Interviewer: The target is a co-chaperone DjlA N-terminal domain-containing protein from Cytophagales: MNTNEEVNTLDQSTAEPADLYMGLGSVAYALAKVDGRIQLAEMQTVKELLASVPHGDLALYAFFLRENCGETVEEAYAFGMRRFSNNRKGLTEPLKKQFINILIQIAQAHDDTSRKEQELIKRFRRDLRRL

The starting nanobody, numbered sequentially like the target, is: DVQLVESGGGVVQPGGSLRLSCVASGYEGMEVYFGWYRQAPGKEREKVAHIIDFTPPDYADSAKGRFTISRDESKNTVYLQMNSLRPEDTAAYYCRAIDTETFEQYWGQGTLVTVSS

Predicted structure:
């Protein structure tokens, strides 16, 4: 099939599943939590970046729901990956890159990306590749 | 080998403007993002701005509203437009590239900005 799916995520000729953005919010929570406590600079960056994506209200909802429920890093990550696994067609290569880059920018909100944050982002990149 | 060469520094009056350039090479096949950092005498190096694809640029509080980071991929150049310069902006400014897969860092040699009162 010779459809240009990468272009479609940029100009939305087909509606992207809102579920992908709930997944993004959940994985963003896992990243922000991986060092234990979510830093103030990370929280500000999460709010700004997630508000800027399609369905940003759902991404933010998913993030704060996990914080309110006290989910572990692994629970939040698994939830997010299930959203992506269930929506493979909507998760185009450009969208995967955008989600990875959002995580990197959140991790760079404080001084340096910690070792745990680097490992989570590397894991996320690998897991997205395997979908 | 990634190489970063900064230019555009100089001496400028308070309230003036400068445009810094960072010409990048040697990163073909890599996914990298770029930033500008600065270091004033006797101080630690600090973030000024980051630019990464598909996200809004990120700025330190000291730069918001005055500085703009941008990238021209066709020229392999990252810019920092600095407006409304103040004496406290006096520093060596460094371009930084980070490999998004490995988190390896690459730095330029810096360009000096002096804002004289």
């Amino acid at each position: 099939m010779n459809t240009n799916e990468e272009v479609n995520t940029l100009d939305q000729s087909t509606a992207e599943p809102a579920d992908l953005y709930m997944g993004l919010g959940s994985v963003a929570y896992a990243l922000a939590k991986v060092d234990g406590r979510i830093q103030l600079a990370e929280m500000q960056t999460v709010k700004e970046l997630l508000a800027s994506v399609p369905h940003g209200d759902l991404a933010l909802y998913a993030f704060f729901l996990r914080e309110n429920c006290g989910e572990t890093v692994e629970e939040a990550y698994a939830f997010g990956m299930r959203r992506f696994s269930n929506n493979r067609k909507g998760l185009t290569e450009p969208l995967k890159k955008q989600f990875i880059n959002i995580l990197i920018q959140i991790a760079q909100a404080h001084d340096d990306t910690s070792r745990k944050e680097q490992e989570l982002i590397k894991r996320f990149r690998r897991d997205l590749r395997r979908l | 080998d990634v190489q970063l060469v900064e230019s555009g520094g100089g001496v400028v009056q308070p309230g003036g403007s400068l445009r810094l350039s960072c010409v990048a090479s040697g990163y073909e096949g890599m996914e990298v993002y770029f930033g500008w950092y600065r270091q004033a005498p006797g101080k630690e190096r600090e973030k000024v701005a980051h630019i990464i694809d598909f996200t809004p640029p990120d700025y330190a509080d000291s730069a918001k509203g005055r500085f703009t980071i941008s990238r021209d991929e066709s020229k392999n150049t990252v810019y920092l437009q600095m407006n409304s310069l103040r004496p406290e902006d006096t520093a060596a400014y460094y371009c930084r590239a980070i490999d998004t897969e490995t988190f390896e860092q690459y730095w330029g040699q810096g360009t000096l900005v002096t804002v004289s009162s």

Designer: All structures and binding effects here are computed, not measured.

Interviewer: Is the T102D mutant a stronger binder, a weaker one, or unchanged?

Designer: Unchanged, by prediction, so the starting design remains our template. In CDR3, threonine and aspartate alike only graze the target's Lys122, and the added charge forms no salt bridge.

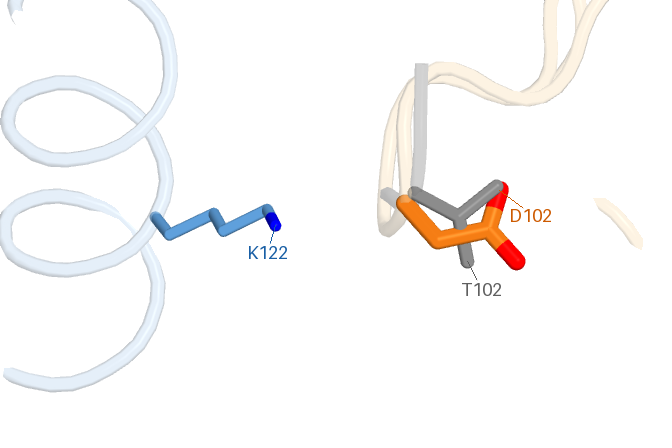
T102D beside target Lys122, with the old side chain gray, the new one orange and target residues blue. The close-ups each come from a single predicted structure, whose polar contacts are dashed; the text follows the consensus of the predictions, so the two can differ.

Interviewer: Does F54L raise binding?

Designer: It does in the model, and this mutant becomes the template. Like phenylalanine, leucine at this CDR2 position rests against target Lys97 and Gln98, with a backbone hydrogen bond to Gln98. The gains lie elsewhere: binder Asp53 now meets Lys97 and forms a salt bridge, while binder Asp58 reaches target Gln105. Shedding the bulky ring may let the loop settle better.

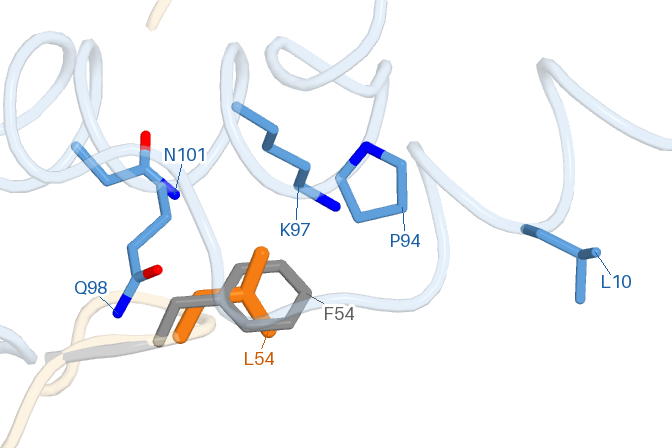
F54L with target Pro94, Lys97, Gln98 and Asn101.

Interviewer: Is F103L worth synthesizing if I want tighter binding?

Designer: No, it is predicted to bind far worse. Phe103 in CDR3 nestles among target Ile104, Thr113, Gln118, Ile121 and Lys122. Leucine loses Thr113 and Lys122, and binder Tyr33 loses its hydrogen bond to target Gln108. The broad ring seems to cover a surface that leucine cannot span.

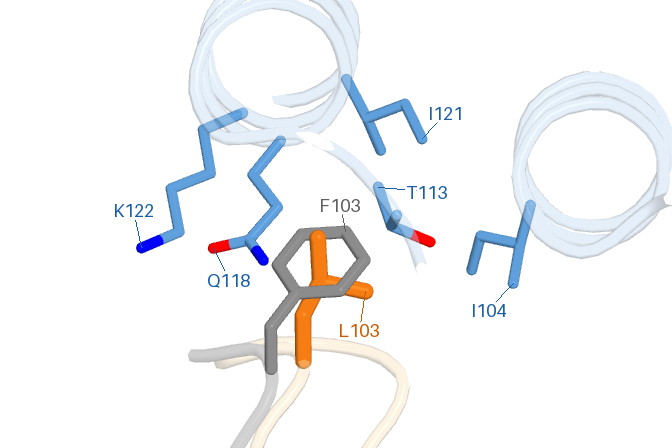
F103L among target Ile104, Thr113, Gln118, Ile121 and Lys122.

Interviewer: Where does F103I fall: stronger, weaker or no change?

Designer: Much weaker, the prediction says, so Phe103 stays. This mutant has no reliably modelled pose, so I cannot describe its contacts. Taken with leucine, it suggests that hydrophobicity alone cannot replace the ring.

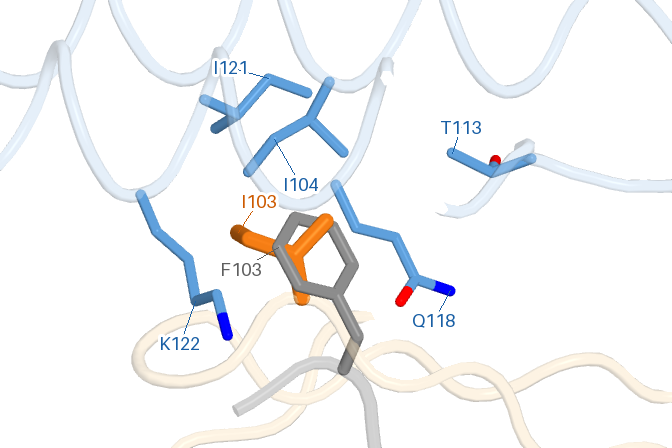
F103I with target Ile104, Thr113, Gln118, Ile121 and Lys122.

Interviewer: Tell me whether Y33M raises binding.

Designer: It is predicted to, and the swap joins F54L in the template. Tyr33 in CDR1 lies against target Ile104 and Gln108, hydrogen bonding to the latter. Methionine gives up that bond but touches both residues and target Gln105. Binder Ile98 also reaches Gln108, though some packing elsewhere is lost. A slimmer, nonaromatic side chain probably fits this helix more comfortably.

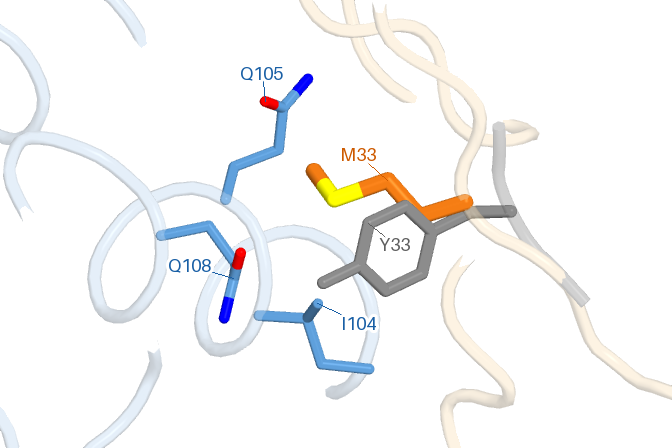
Y33M against target Ile104, Gln105 and Gln108.

Interviewer: Would P56I be worth making for tighter binding?

Designer: Probably not; predicted binding looks unchanged. Pro56 in CDR2 contacts target Leu49 and makes a backbone hydrogen bond to target Gln105. Isoleucine keeps both and adds target Ser52. However, binder Met33 loses Gln105 and binder Ile98 loses target Gln108, which may cancel the gain.

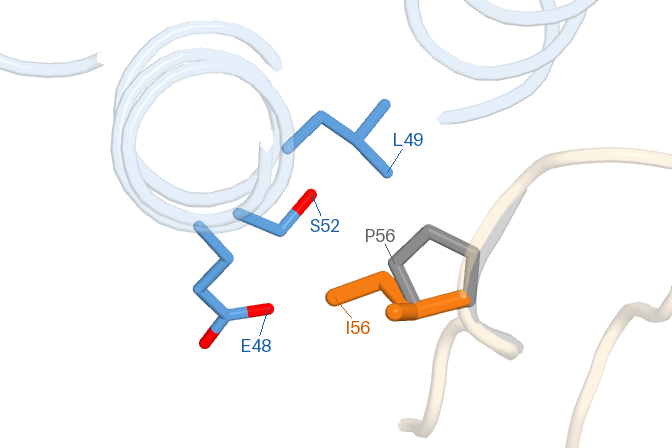
P56I near target Glu48, Leu49 and Ser52.

Interviewer: Sort T100I for me: stronger, weaker or no change?

Designer: No change is predicted. Thr100 in CDR3 sits against target Ile104 and hydrogen bonds to target Arg125 through both backbone and side chain. Isoleucine retains the packing and the backbone bond, so the hydroxyl appears dispensable.

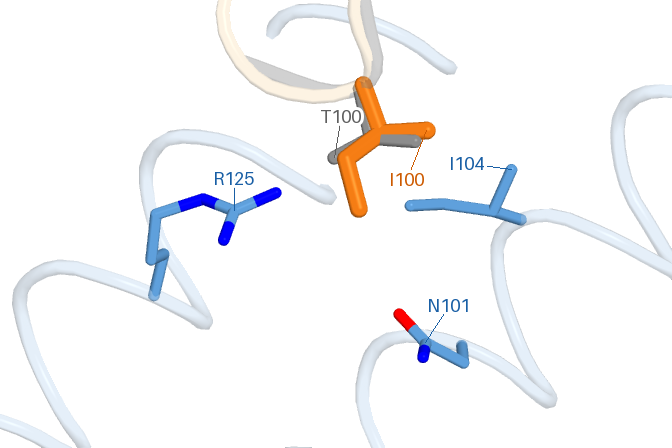
T100I with target Asn101, Ile104 and Arg125.

Interviewer: Does P57M improve binding?

Designer: It doesn't; it lowers predicted binding sharply. Pro57 in CDR2 only skims target Gln105. Methionine packs against that residue, but binder Met33, His50 and Ile52 lose their contacts with target Gln105, Gln108 and Ile104, respectively. I infer that the rigid proline holds the loop in shape, or that the longer side chain displaces its neighbors.

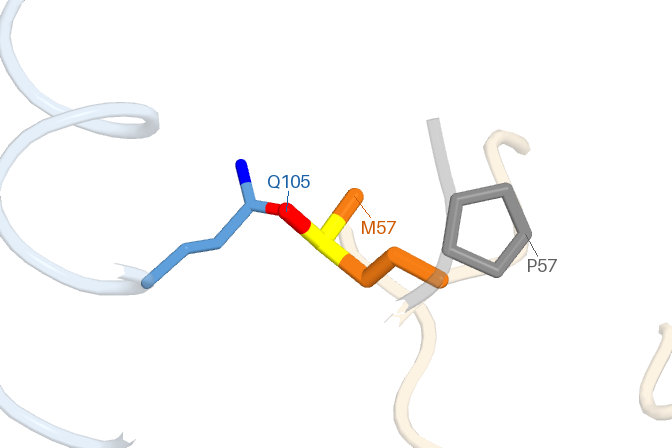
P57M beside target Gln105.

Interviewer: If I want higher affinity, should I synthesize L54G?

Designer: Probably not; computed affinity is about the same, and the template keeps leucine. Glycine gives up the packing against target Lys97 and Gln98 but preserves the backbone hydrogen bond to Gln98. That suggests the earlier gain owed more to removing phenylalanine than to anything leucine touches.

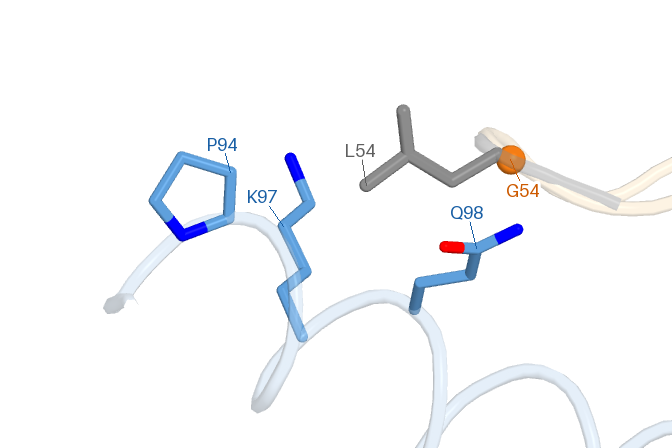
L54G with target Pro94, Lys97 and Gln98.

Interviewer: Is M33L stronger, weaker or the same?

Designer: About the same in the model. Methionine spans target Ile104, Gln105 and Gln108, whereas leucine meets only Gln108. Since the shorter reach costs little, the advantage over tyrosine may again come from losing an aromatic ring.

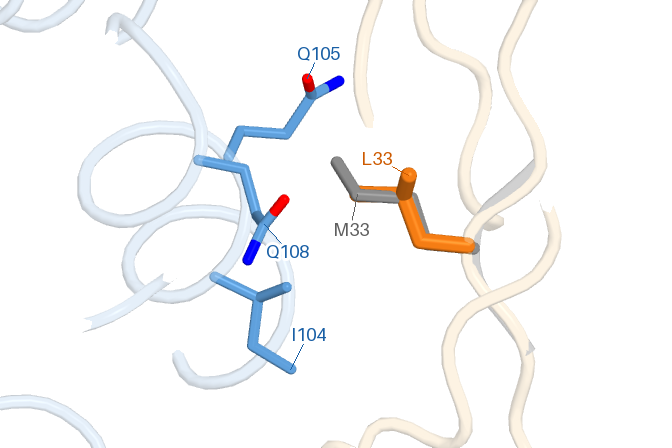
M33L beside target Ile104, Gln105 and Gln108.

Interviewer: Does D58L strengthen binding?

Designer: It doesn't; predicted binding is flat. Asp58 in CDR2 sits near target Glu48, another negative charge. Leucine removes that pairing and contacts target Glu48, Leu49 and Gln105, although binder Met33 loses target Ile104. The local chemistry looks more favorable, so the contacts don't readily explain the result.

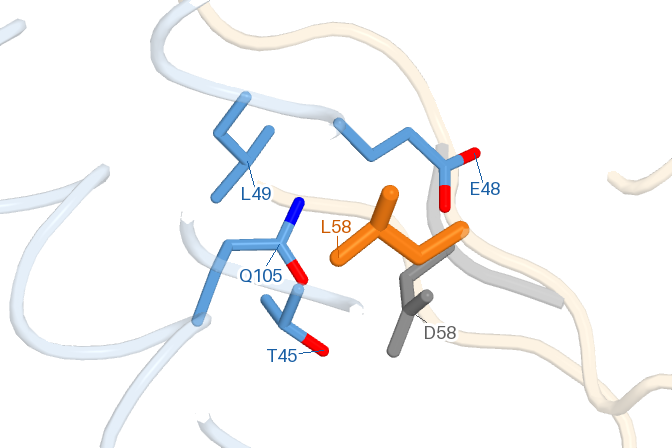
D58L, with the old binder laid onto the new pose, near target Thr45, Glu48, Leu49 and Gln105.

Interviewer: Is I52L worth making for a tighter grip?

Designer: Probably not; no real change is expected. Either isomer at this CDR2 position lies against target Asn101, Ile104 and Gln105, so the branching seems unimportant. Elsewhere, binder Arg96 loses its salt bridge to target Asp112 and binder Glu101 slips off target Arg125, without evident cost.

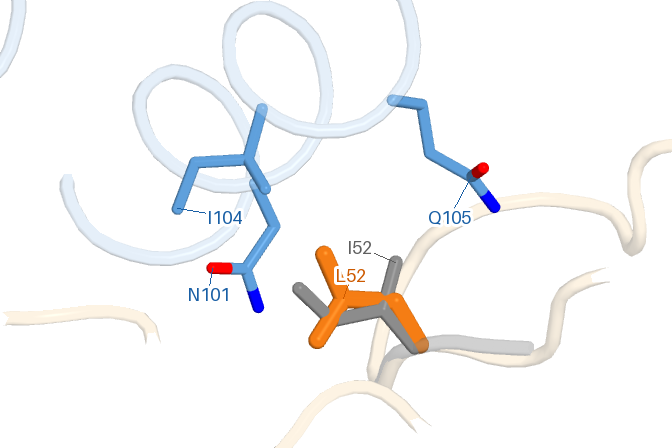
I52L against target Asn101, Ile104 and Gln105.

Interviewer: Which bin takes E101Q: stronger, weaker or no change?

Designer: No change, as computed. Glu101 in CDR3 leans on target Arg125, while glutamine only brushes it and target Lys122. Binder Glu31 picks up a salt bridge to Arg125, which may compensate.

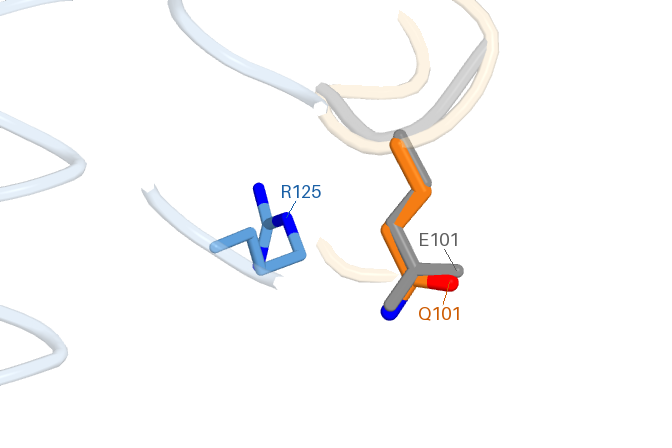
E101Q beside target Arg125.

Interviewer: Say whether I52V raises binding.

Designer: It doesn't; modelled binding holds level. Valine keeps isoleucine's contacts with target Asn101 and Gln105 but falls short of target Ile104. The position apparently tolerates several aliphatic shapes.

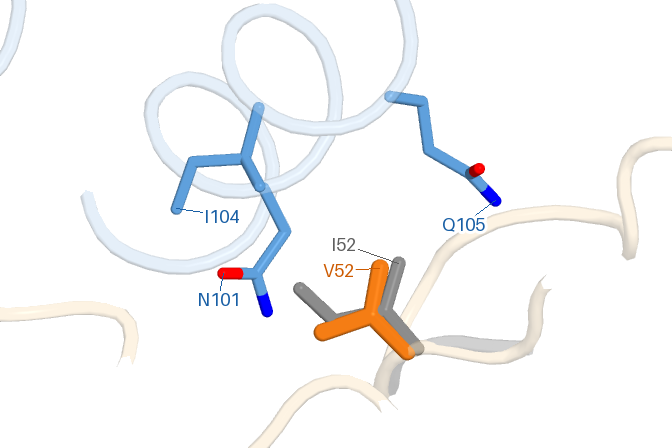
I52V with target Asn101, Ile104 and Gln105.

Interviewer: Would you synthesize D53S for tighter binding?

Designer: Probably not; the prediction hardly moves, so the template stands. Asp53 in CDR2 has a salt bridge to target Lys97 and a backbone hydrogen bond to target Asn101. Serine keeps the backbone bond and trades the bridge for a side-chain hydrogen bond to Asn101. Either the trade is even or the bridge contributes little.

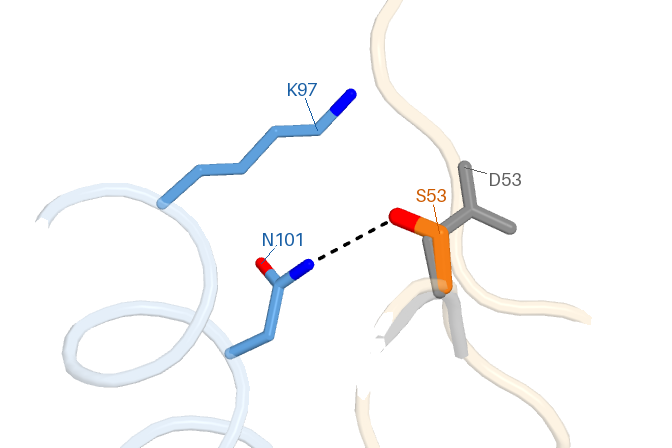
D53S with target Lys97 and Asn101.

Interviewer: Which design comes out best overall?

Designer: The Y33M+F54L mutant, which has a confidently modelled interface and is predicted to bind far better than the start: DVQLVESGGGVVQPGGSLRLSCVASGYEGMEVMFGWYRQAPGKEREKVAHIIDLTPPDYADSAKGRFTISRDESKNTVYLQMNSLRPEDTAAYYCRAIDTETFEQYWGQGTLVTVSS

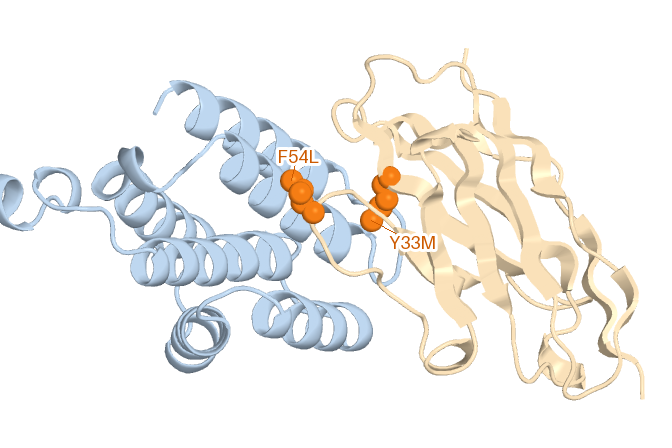
The whole final complex, with the target pale blue, the binder pale orange and the Y33M+F54L side chains as orange spheres.

Interviewer: What does this target want from a binder?

Designer: The predictions favor close packing along the target helix from Lys97 to Gln108. Binder Met33, His50, Ile52 and Leu54 cover it, with hydrogen bonds from Thr55 and the CDR2 backbone. Binder position 33 does best with methionine or leucine, 54 with leucine or glycine, and 52 accepts isoleucine, leucine or valine. Around that core, binder Glu31 and Asp53 pair with target Lys97, binder Lys64 with target Glu48, and binder Arg96 with target Asp112, though none of the charge swaps shifts predicted binding appreciably.

Above all, the predictions favor keeping the binder's Pro57, probably for loop shape, and its aromatic Phe103, set against target Thr113, Gln118, Ile121 and Lys122. They argue against leucine or isoleucine at binder position 103, methionine at 57, and the original aromatic rings at 33 and 54. Extra hydrophobic contact at 56 or 58 brings no predicted gain, so judge each swap by what it does to the whole interface.